User: Which surface of the Pseudomonadaceae head decoration protein does this nanobody cover?

Target: MSIVNEPTDDWITGSHPYNTALGTLASGTNVAARVPLGQVSATGKFVPWDPAAEDGSQVAVRLSLYPVEAGAGDAEAQMITGGSFNPDLVAWPAGTTSAQKLAAFAGTPIVLQKPV

Starting nanobody: QVQLVESGGGLVQPGRSLRLSCAASGYTVSYYSNAWYRQAPGKQRELVASIYRSGSTNYADSVKGRFTISRDNGKNTVYLQMNSLKPEDTAVYYCNVNYPYYWGQGTQVTVSS

Folding the sequences together gives this model.
Amino acid sequence: MSIVNEPTDDWITGSHPYNTALGTLASGTNVAARVPLGQVSATGKFVPWDPAAEDGSQVAVRLSLYPVEAGAGDAEAQMITGGSFNPDLVAWPAGTTSAQKLAAFAGTPIVLQKPV
Amino acid sequence: QVQLVESGGGLVQPGRSLRLSCAASGYTVSYYSNAWYRQAPGKQRELVASIYRSGSTNYADSVKGRFTISRDNGKNTVYLQMNSLKPEDTAVYYCNVNYPYYWGQGTQVTVSS
């Protein structure tokens, strides 16, 4: 008997295609994939989500789609704007509580749900 | 490319203090959350302390009141001040940026008489 280790990326959990849009990642560092992103109200640029921020980036509105190098300056990248994704595979900031994860994308077209 | 270099580990007696440093390059520590994790032999890696981009901090219950995470944005360095060390704190300590992606190589902390 052979057991095939199922090569699943449990990342996408909905039946519909996900959506993307271009956005500007603010200068400062490289962003990995699947990172929750918030938008800074004053600049309209995206940074990693921080639930304790007060600049608008405390609201998670996108997920990074792939790693982006913004260390030397702003970088334009495609970002996830909608779809259904596995919360266990999101690159949450360390220390994010379960309640924060459940509420992070509330009111957005991004839905977090585990595979069925 | 991101590099994280931990330092400050060692062998110490119970009740003593150590300060761990994590010097970052290719990454601005103030732009993301930063964390210290630890892994003791035979145990899972556990979060010890984290600091959000905003500066707000979180701690594991086992270290509250004894450990302090901080960062120096001018030196692009994250610290873990460990006071009142106990044998239970013996572990490899890892610096983390943008969990789960960027990790240092770890620094050993051993607390024993």
């Amino acid at each position: 008997m052979s057991i095939v280790n199922e090569p699943t990326d449990d990342w996408i959990t909905g039946s519909h295609p996900y959506n993307t849009a271009l956005g500007t990642l603010a200068s400062g560092t490289n962003v990995a994939a699947r990172v929750p992103l918030g938008q800074v109200s004053a600049t309209g640029k995206f940074v990693p989500w921080d639930p304790a921020a007060e600049d608008g980036s405390q609201v998670a509105v996108r997920l990074s789609l792939y790693p982006v190098e913004a260390g030397a300056g702003d970088a334009e990248a495609q970002m996830i704007t909608g779809g259904s994704f596995n919360p266990d595979l999101v690159a949450w900031p360390a220390g994010t509580t379960s309640a924060q994860k459940l509420a992070a994308f509330a009111g957005t077209p991004i839905v977090l749900q585990k595979p069925v | 490319q991101v590099q994280l270099v931990e330092s400050g580990g060692g062998l110490v007696q119970p009740g003593r203090s150590l300060r761990l440093s994590c010097a970052a390059s290719g990454y601005t520590v103030s732009y993301y959350s930063n964390a210290w994790y630890r892994q003791a032999p035979g145990k899972q890696r556990e979060l010890v302390a984290s600091i959000y981009r905003s500066g707000s901090t979180n701690y594991a219950d086992s270290v509250k009141g004894r450990f302090t995470i901080s960062r120096d944005n001018g030196k692009n360095t994250v610290y873990l001040q460990m006071n009142s060390l106990k044998p239970e704190d013996t572990a490899v300590y890892y610096c983390n940026v943008n969990y789960p992606y960027y990790w240092g190589q770890g620094t050993q902390v051993t607390v024993s008489s």

Model: It covers mostly loops, with some strand, in three stretches of the target: G28 to V35, V47 to S57, and A91 to G95. Numbering runs sequentially along each chain, without an antibody scheme. All structures and binding effects here come from computation rather than experiment. Each variant is built on and compared with the reference, the best design so far.

User: What do the binder substitutions R53L and Y99H do?

Model: Computed binding goes down sharply. In CDR2, R53 hydrogen-bonds to target S57 and the P48 backbone, which leucine's side chain cannot do. Y99, in CDR3, only grazes the target. The variant has no reliable placement, so losing the arginine is only a plausible cause.

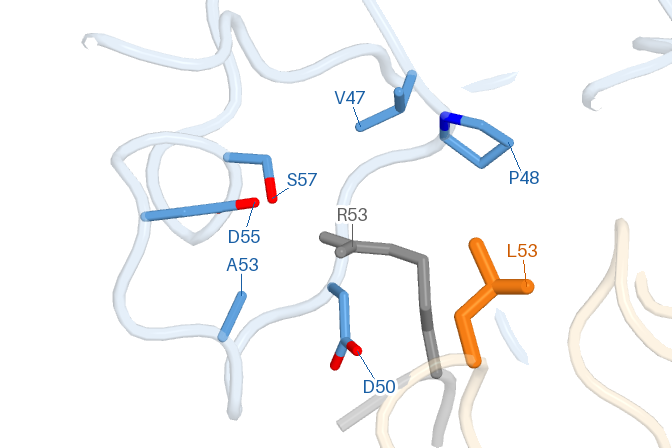
R53L near target P48, D50 and S57, with the old side chain gray, the new orange and target residues blue. Each close-up shows one of several predicted models, with close polar atoms joined by dashes; the discussion ignores those that don't recur across predictions.

User: And S54D with P100G?

Model: The modelled interaction gets much weaker, and no clear pose emerges. Binder S54 hydrogen-bonds to target D50 through both backbone and side chain, while binder P100 rests against target A91. Aspartate might repel D50, and glycine might loosen CDR3.

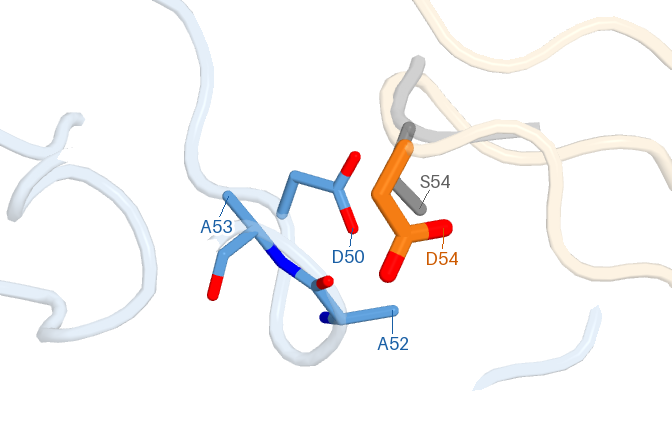
S54D, laid onto the reference pose, beside target D50, A52 and A53.

User: What about N58Y with Y99V?

Model: Computed binding drops steeply, leaving the placement uncertain. Both original residues merely brush the target near A94, so their contacts don't explain the drop.

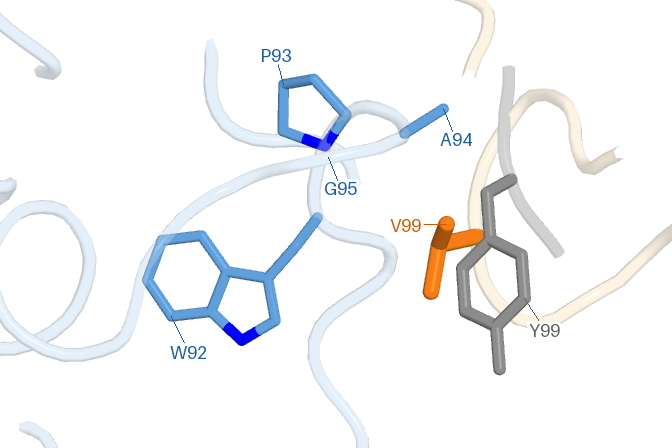
Y99V beside target W92, P93, A94 and G95.

User: How does Y52W fare?

Model: The modelled interaction gets stronger, making this the reference. Binder Y52 lies against target D50, P51 and P93 and hydrogen-bonds to target Q100 and the G95 backbone. Tryptophan keeps the three packing contacts, adds target A52, and replaces those bonds with one to the A94 backbone. Its broader ring probably bridges the two target loops better.

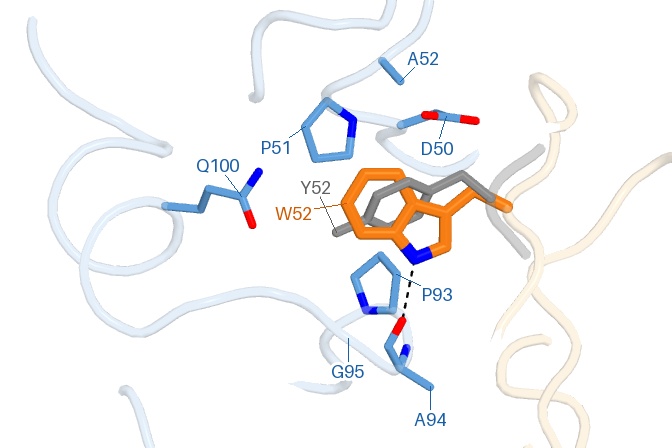
Y52W among target D50, P51, A52, P93 and A94.

User: Next, S33V with S54G?

Model: Computed binding goes far down, with no dependable pose. Binder S33, in CDR1, touches target P93, where valine adds bulk. Glycine removes the S54 hydroxyl that bonds to target D50. Either could matter.

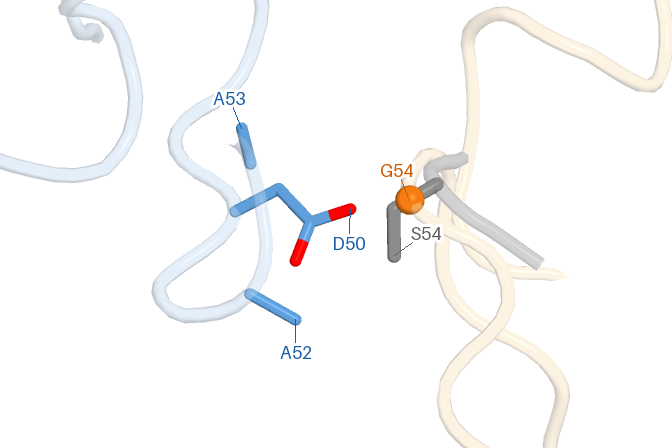
S54G near target D50, A52 and A53.

User: What happens with S50R and N58H?

Model: The modelled interaction weakens greatly, and the binder's position is unresolved. Binder S50 sits against target A94 and bonds to its backbone, whereas N58 hardly reaches the target. Arginine may be too long for the serine's space.

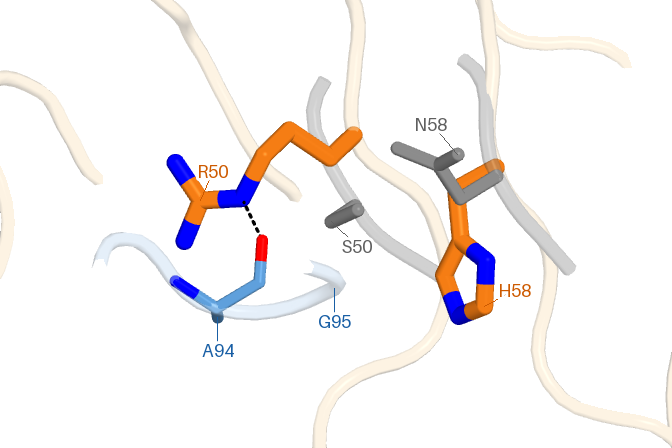
S50R and N58H beside target A94 and G95.

User: And Y31K with R53T?

Model: Computed binding falls heavily, without a trustworthy pose. Binder Y31 covers target G28 and T29. In this reference, R53 adds a salt bridge with target D55 to its hydrogen bonds, and threonine probably lacks both the reach and the charge to replace it.

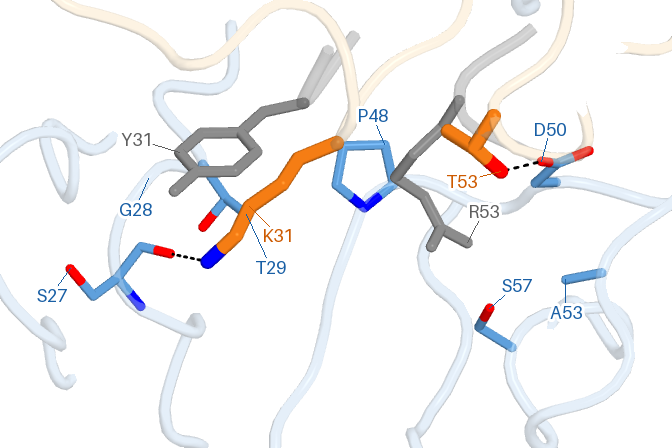
R53T and Y31K with target G28, T29, P48, D50 and S57.

User: Suppose Y31K is paired with S33I?

Model: The modelled interaction gets weaker. Lysine keeps target G28, loses T29 and bonds to the S27 backbone. Binder N98 gains a bond to the target N30 backbone. Isoleucine still meets target P93, but binder W52 no longer does, suggesting that the branched side chain crowds it.

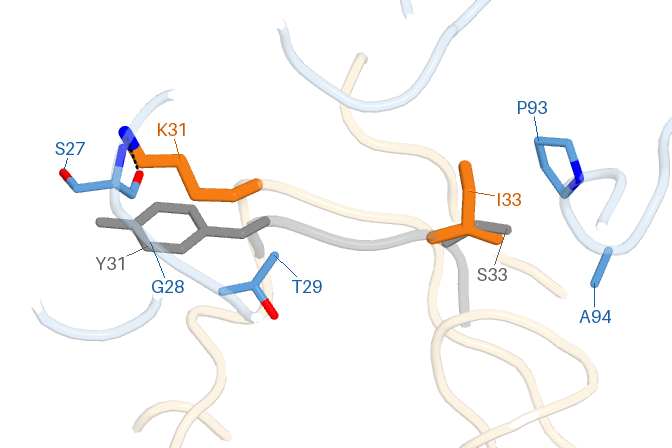
Y31K and S33I near target S27, G28, T29 and P93.

User: What do Y32S and S54E do?

Model: They send computed binding sharply down, and no pose is convincing. Binder Y32 contacts target T29 and bonds to the N30 backbone. Serine removes its ring, while glutamate brings negative charge toward target D50, so both are suspects.

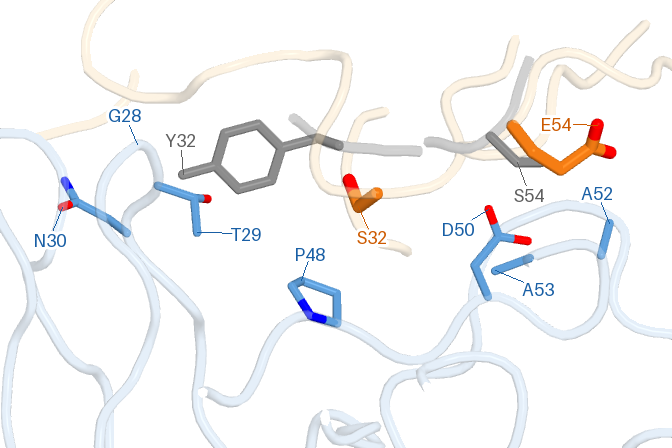
S54E and Y32S with target T29, N30, D50 and A52.

User: And S54K alone?

Model: The modelled interaction becomes far weaker, with no settled pose. Lysine might seem suited to target D50 and D55, but the serine's small size and short hydrogen bond to D50 apparently matter more than opposite charge.

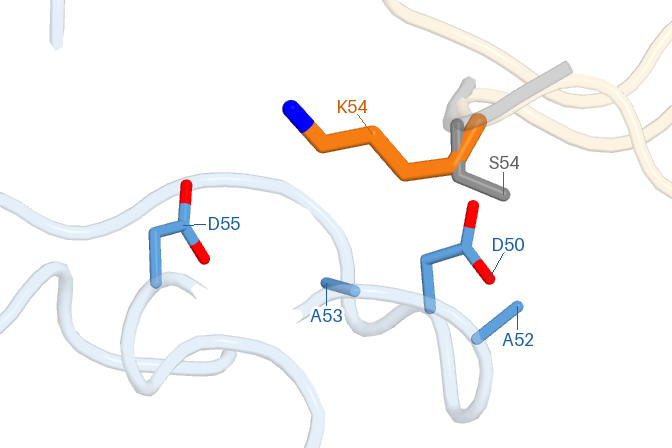
S54K beside target D50, A52 and D55.

User: How about Y31T with S33D?

Model: Computed binding goes up, and both substitutions join the reference. Threonine gives up target T29 but stays against G28 and bonds to its backbone. Aspartate keeps target P93 and adds a bond to the A94 backbone. Short polar side chains may suit these exposed loop backbones, though neither substitution can take sole credit.

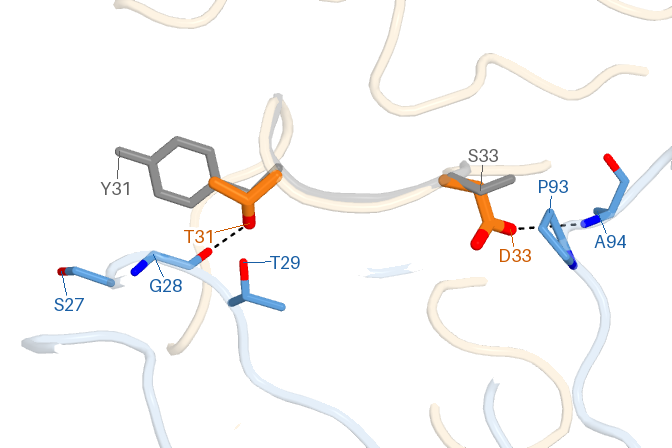
Y31T and S33D near target G28, T29, P93 and A94.

User: What does W52F do?

Model: It makes the modelled interaction much weaker. Phenylalanine still meets target D50, P51 and P93 and picks up G95, but loses target A52 and the A94 hydrogen bond. Unlike tryptophan or tyrosine, its ring has no hydrogen-bond donor, so an aromatic surface alone seems insufficient.

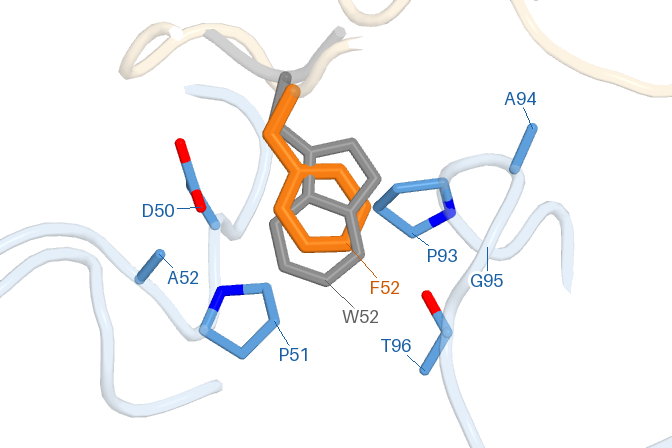
W52F among target D50, P51, P93, A94 and G95.

User: And S54L with N58L?

Model: Computed binding goes down a long way. Binder L54 keeps the backbone bond to target D50 but loses the side-chain bond, and touches target A53 instead of A52. L58 stays peripheral. Binder W52 also loses target A52, and R53 its backbone bond to D50. This disturbance of CDR2 seems to outweigh new CDR1 contacts.

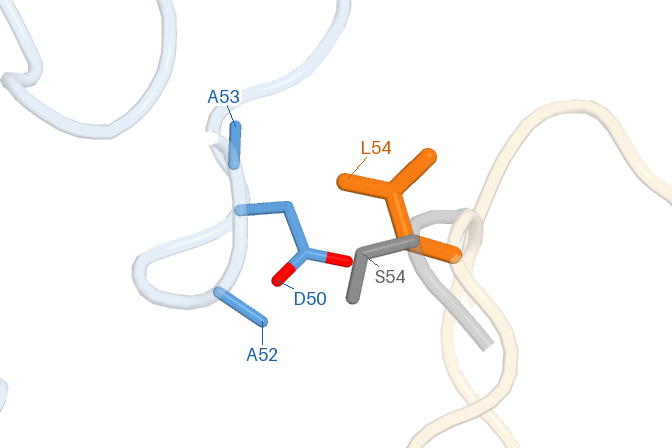
S54L beside target D50, A52 and A53.

User: What about S54Y with N98L?

Model: The modelled interaction is far weaker, and the pose is in doubt. Binder N98 only skims target V31, A32 and V35. Tyrosine may be too large for the serine's spot beside target D50, though this pair doesn't isolate that.

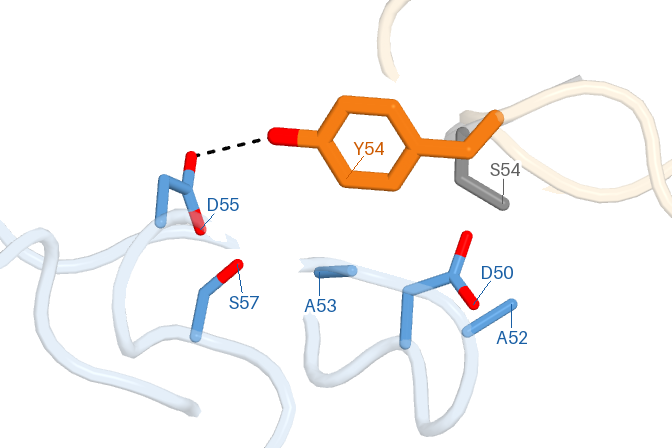
S54Y near target D50, A52, A53 and D55.

User: How do T31I and D33S fare?

Model: Computed binding goes down, even though binder Y32 gains contacts. Serine retains aspartate's contacts with target P93 and A94. Isoleucine touches target G28 and T29 but drops the G28 hydrogen bond, which is the likelier, though unproven, cause.

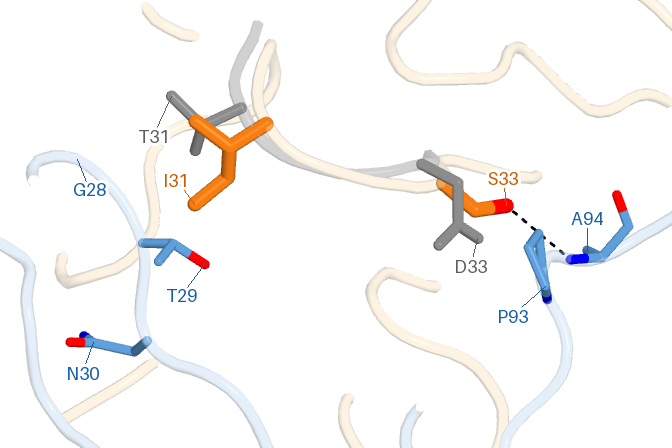
T31I and D33S near target G28, T29, P93 and A94.

User: And Y99A with P100G?

Model: The modelled interaction strengthens, so this becomes the reference. Both old residues only graze target A91. Alanine now nestles against it, while glycine makes no lasting contact. Binder Y32 gains target V35, and binder N98 bonds to the target N30 backbone as binder G26 loses its bond to N30. A trimmer CDR3 may settle closer. P100G also appeared with S54D, so that earlier drop points more toward the aspartate.

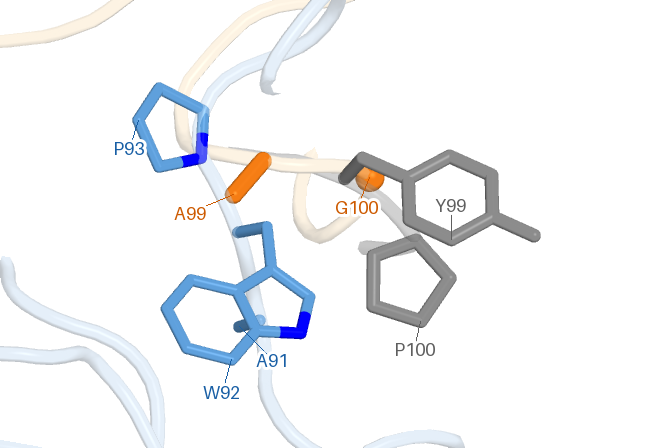
Y99A and P100G beside target A91, W92 and P93.

User: What happens with W52Y and A99Y?

Model: Computed binding plunges, and no reliable pose remains. The variant gives up the tryptophan bridging two target loops and the alanine against target A91. Yet the starting design has both tyrosines and still docks, so their effect probably depends on the other substitutions.

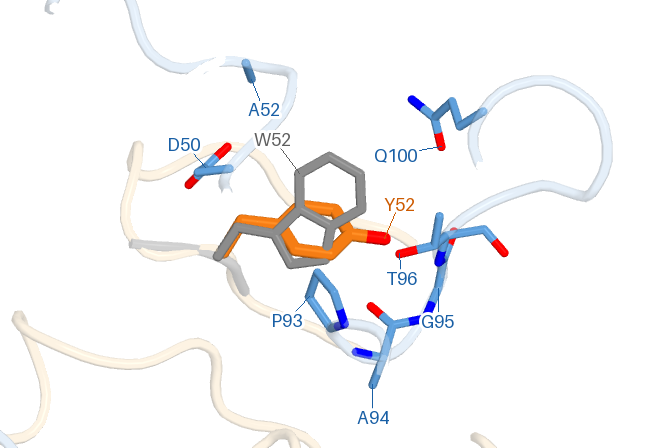
W52Y, laid onto the reference pose, near target D50, A52, P93 and A94.

User: And T31K?

Model: The modelled interaction gets weaker. Lysine still touches target G28 but bonds to the S27 backbone instead. Binder Y32 shifts from target V35 toward T29 and N30. Threonine's short reach appears to position CDR1 better.

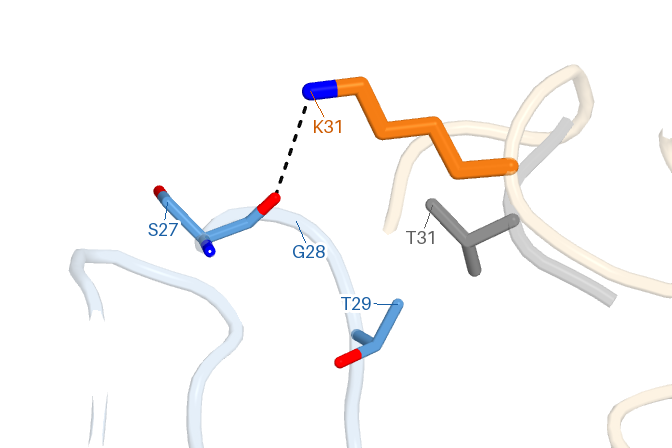
T31K beside target S27, G28 and T29.

User: Which design comes out best overall?

Model: The one carrying Y31T, S33D, Y52W, Y99A and P100G. Its computed binding is far above the start's, and its interface is predicted with confidence.

Final nanobody: QVQLVESGGGLVQPGRSLRLSCAASGYTVSTYDNAWYRQAPGKQRELVASIWRSGSTNYADSVKGRFTISRDNGKNTVYLQMNSLKPEDTAVYYCNVNAGYYWGQGTQVTVSS

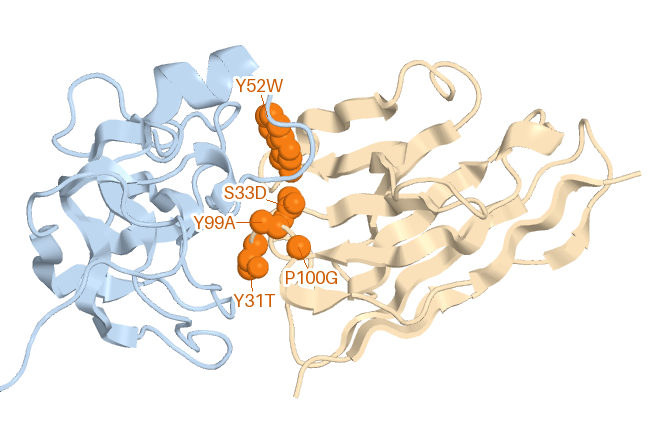
The final complex, with the target pale blue, the binder pale orange and side chains that differ from the start as orange spheres.

User: What does this target want from a binder?

Model: The predictions favor an interface centered on CDR2. That means tryptophan at binder position 52, spanning target P51 and P93 and bonding to A94, and small, polar serine at 54, bonding to target D50. They also favor keeping binder R53 for target P48, D55 and S57, and binder S50 against target A94, although those two are changed only in pairs.

Around that core, they favor short polar side chains at binder positions 31 and 33 for the target G28 and A94 backbones, a tyrosine ring at 32 against target V35, P48 and P93, and the small A99 and G100 pair near target A91. They disfavor phenylalanine at binder position 52, lysine at 31, and bulk or charge at 54, even a charge that looks complementary.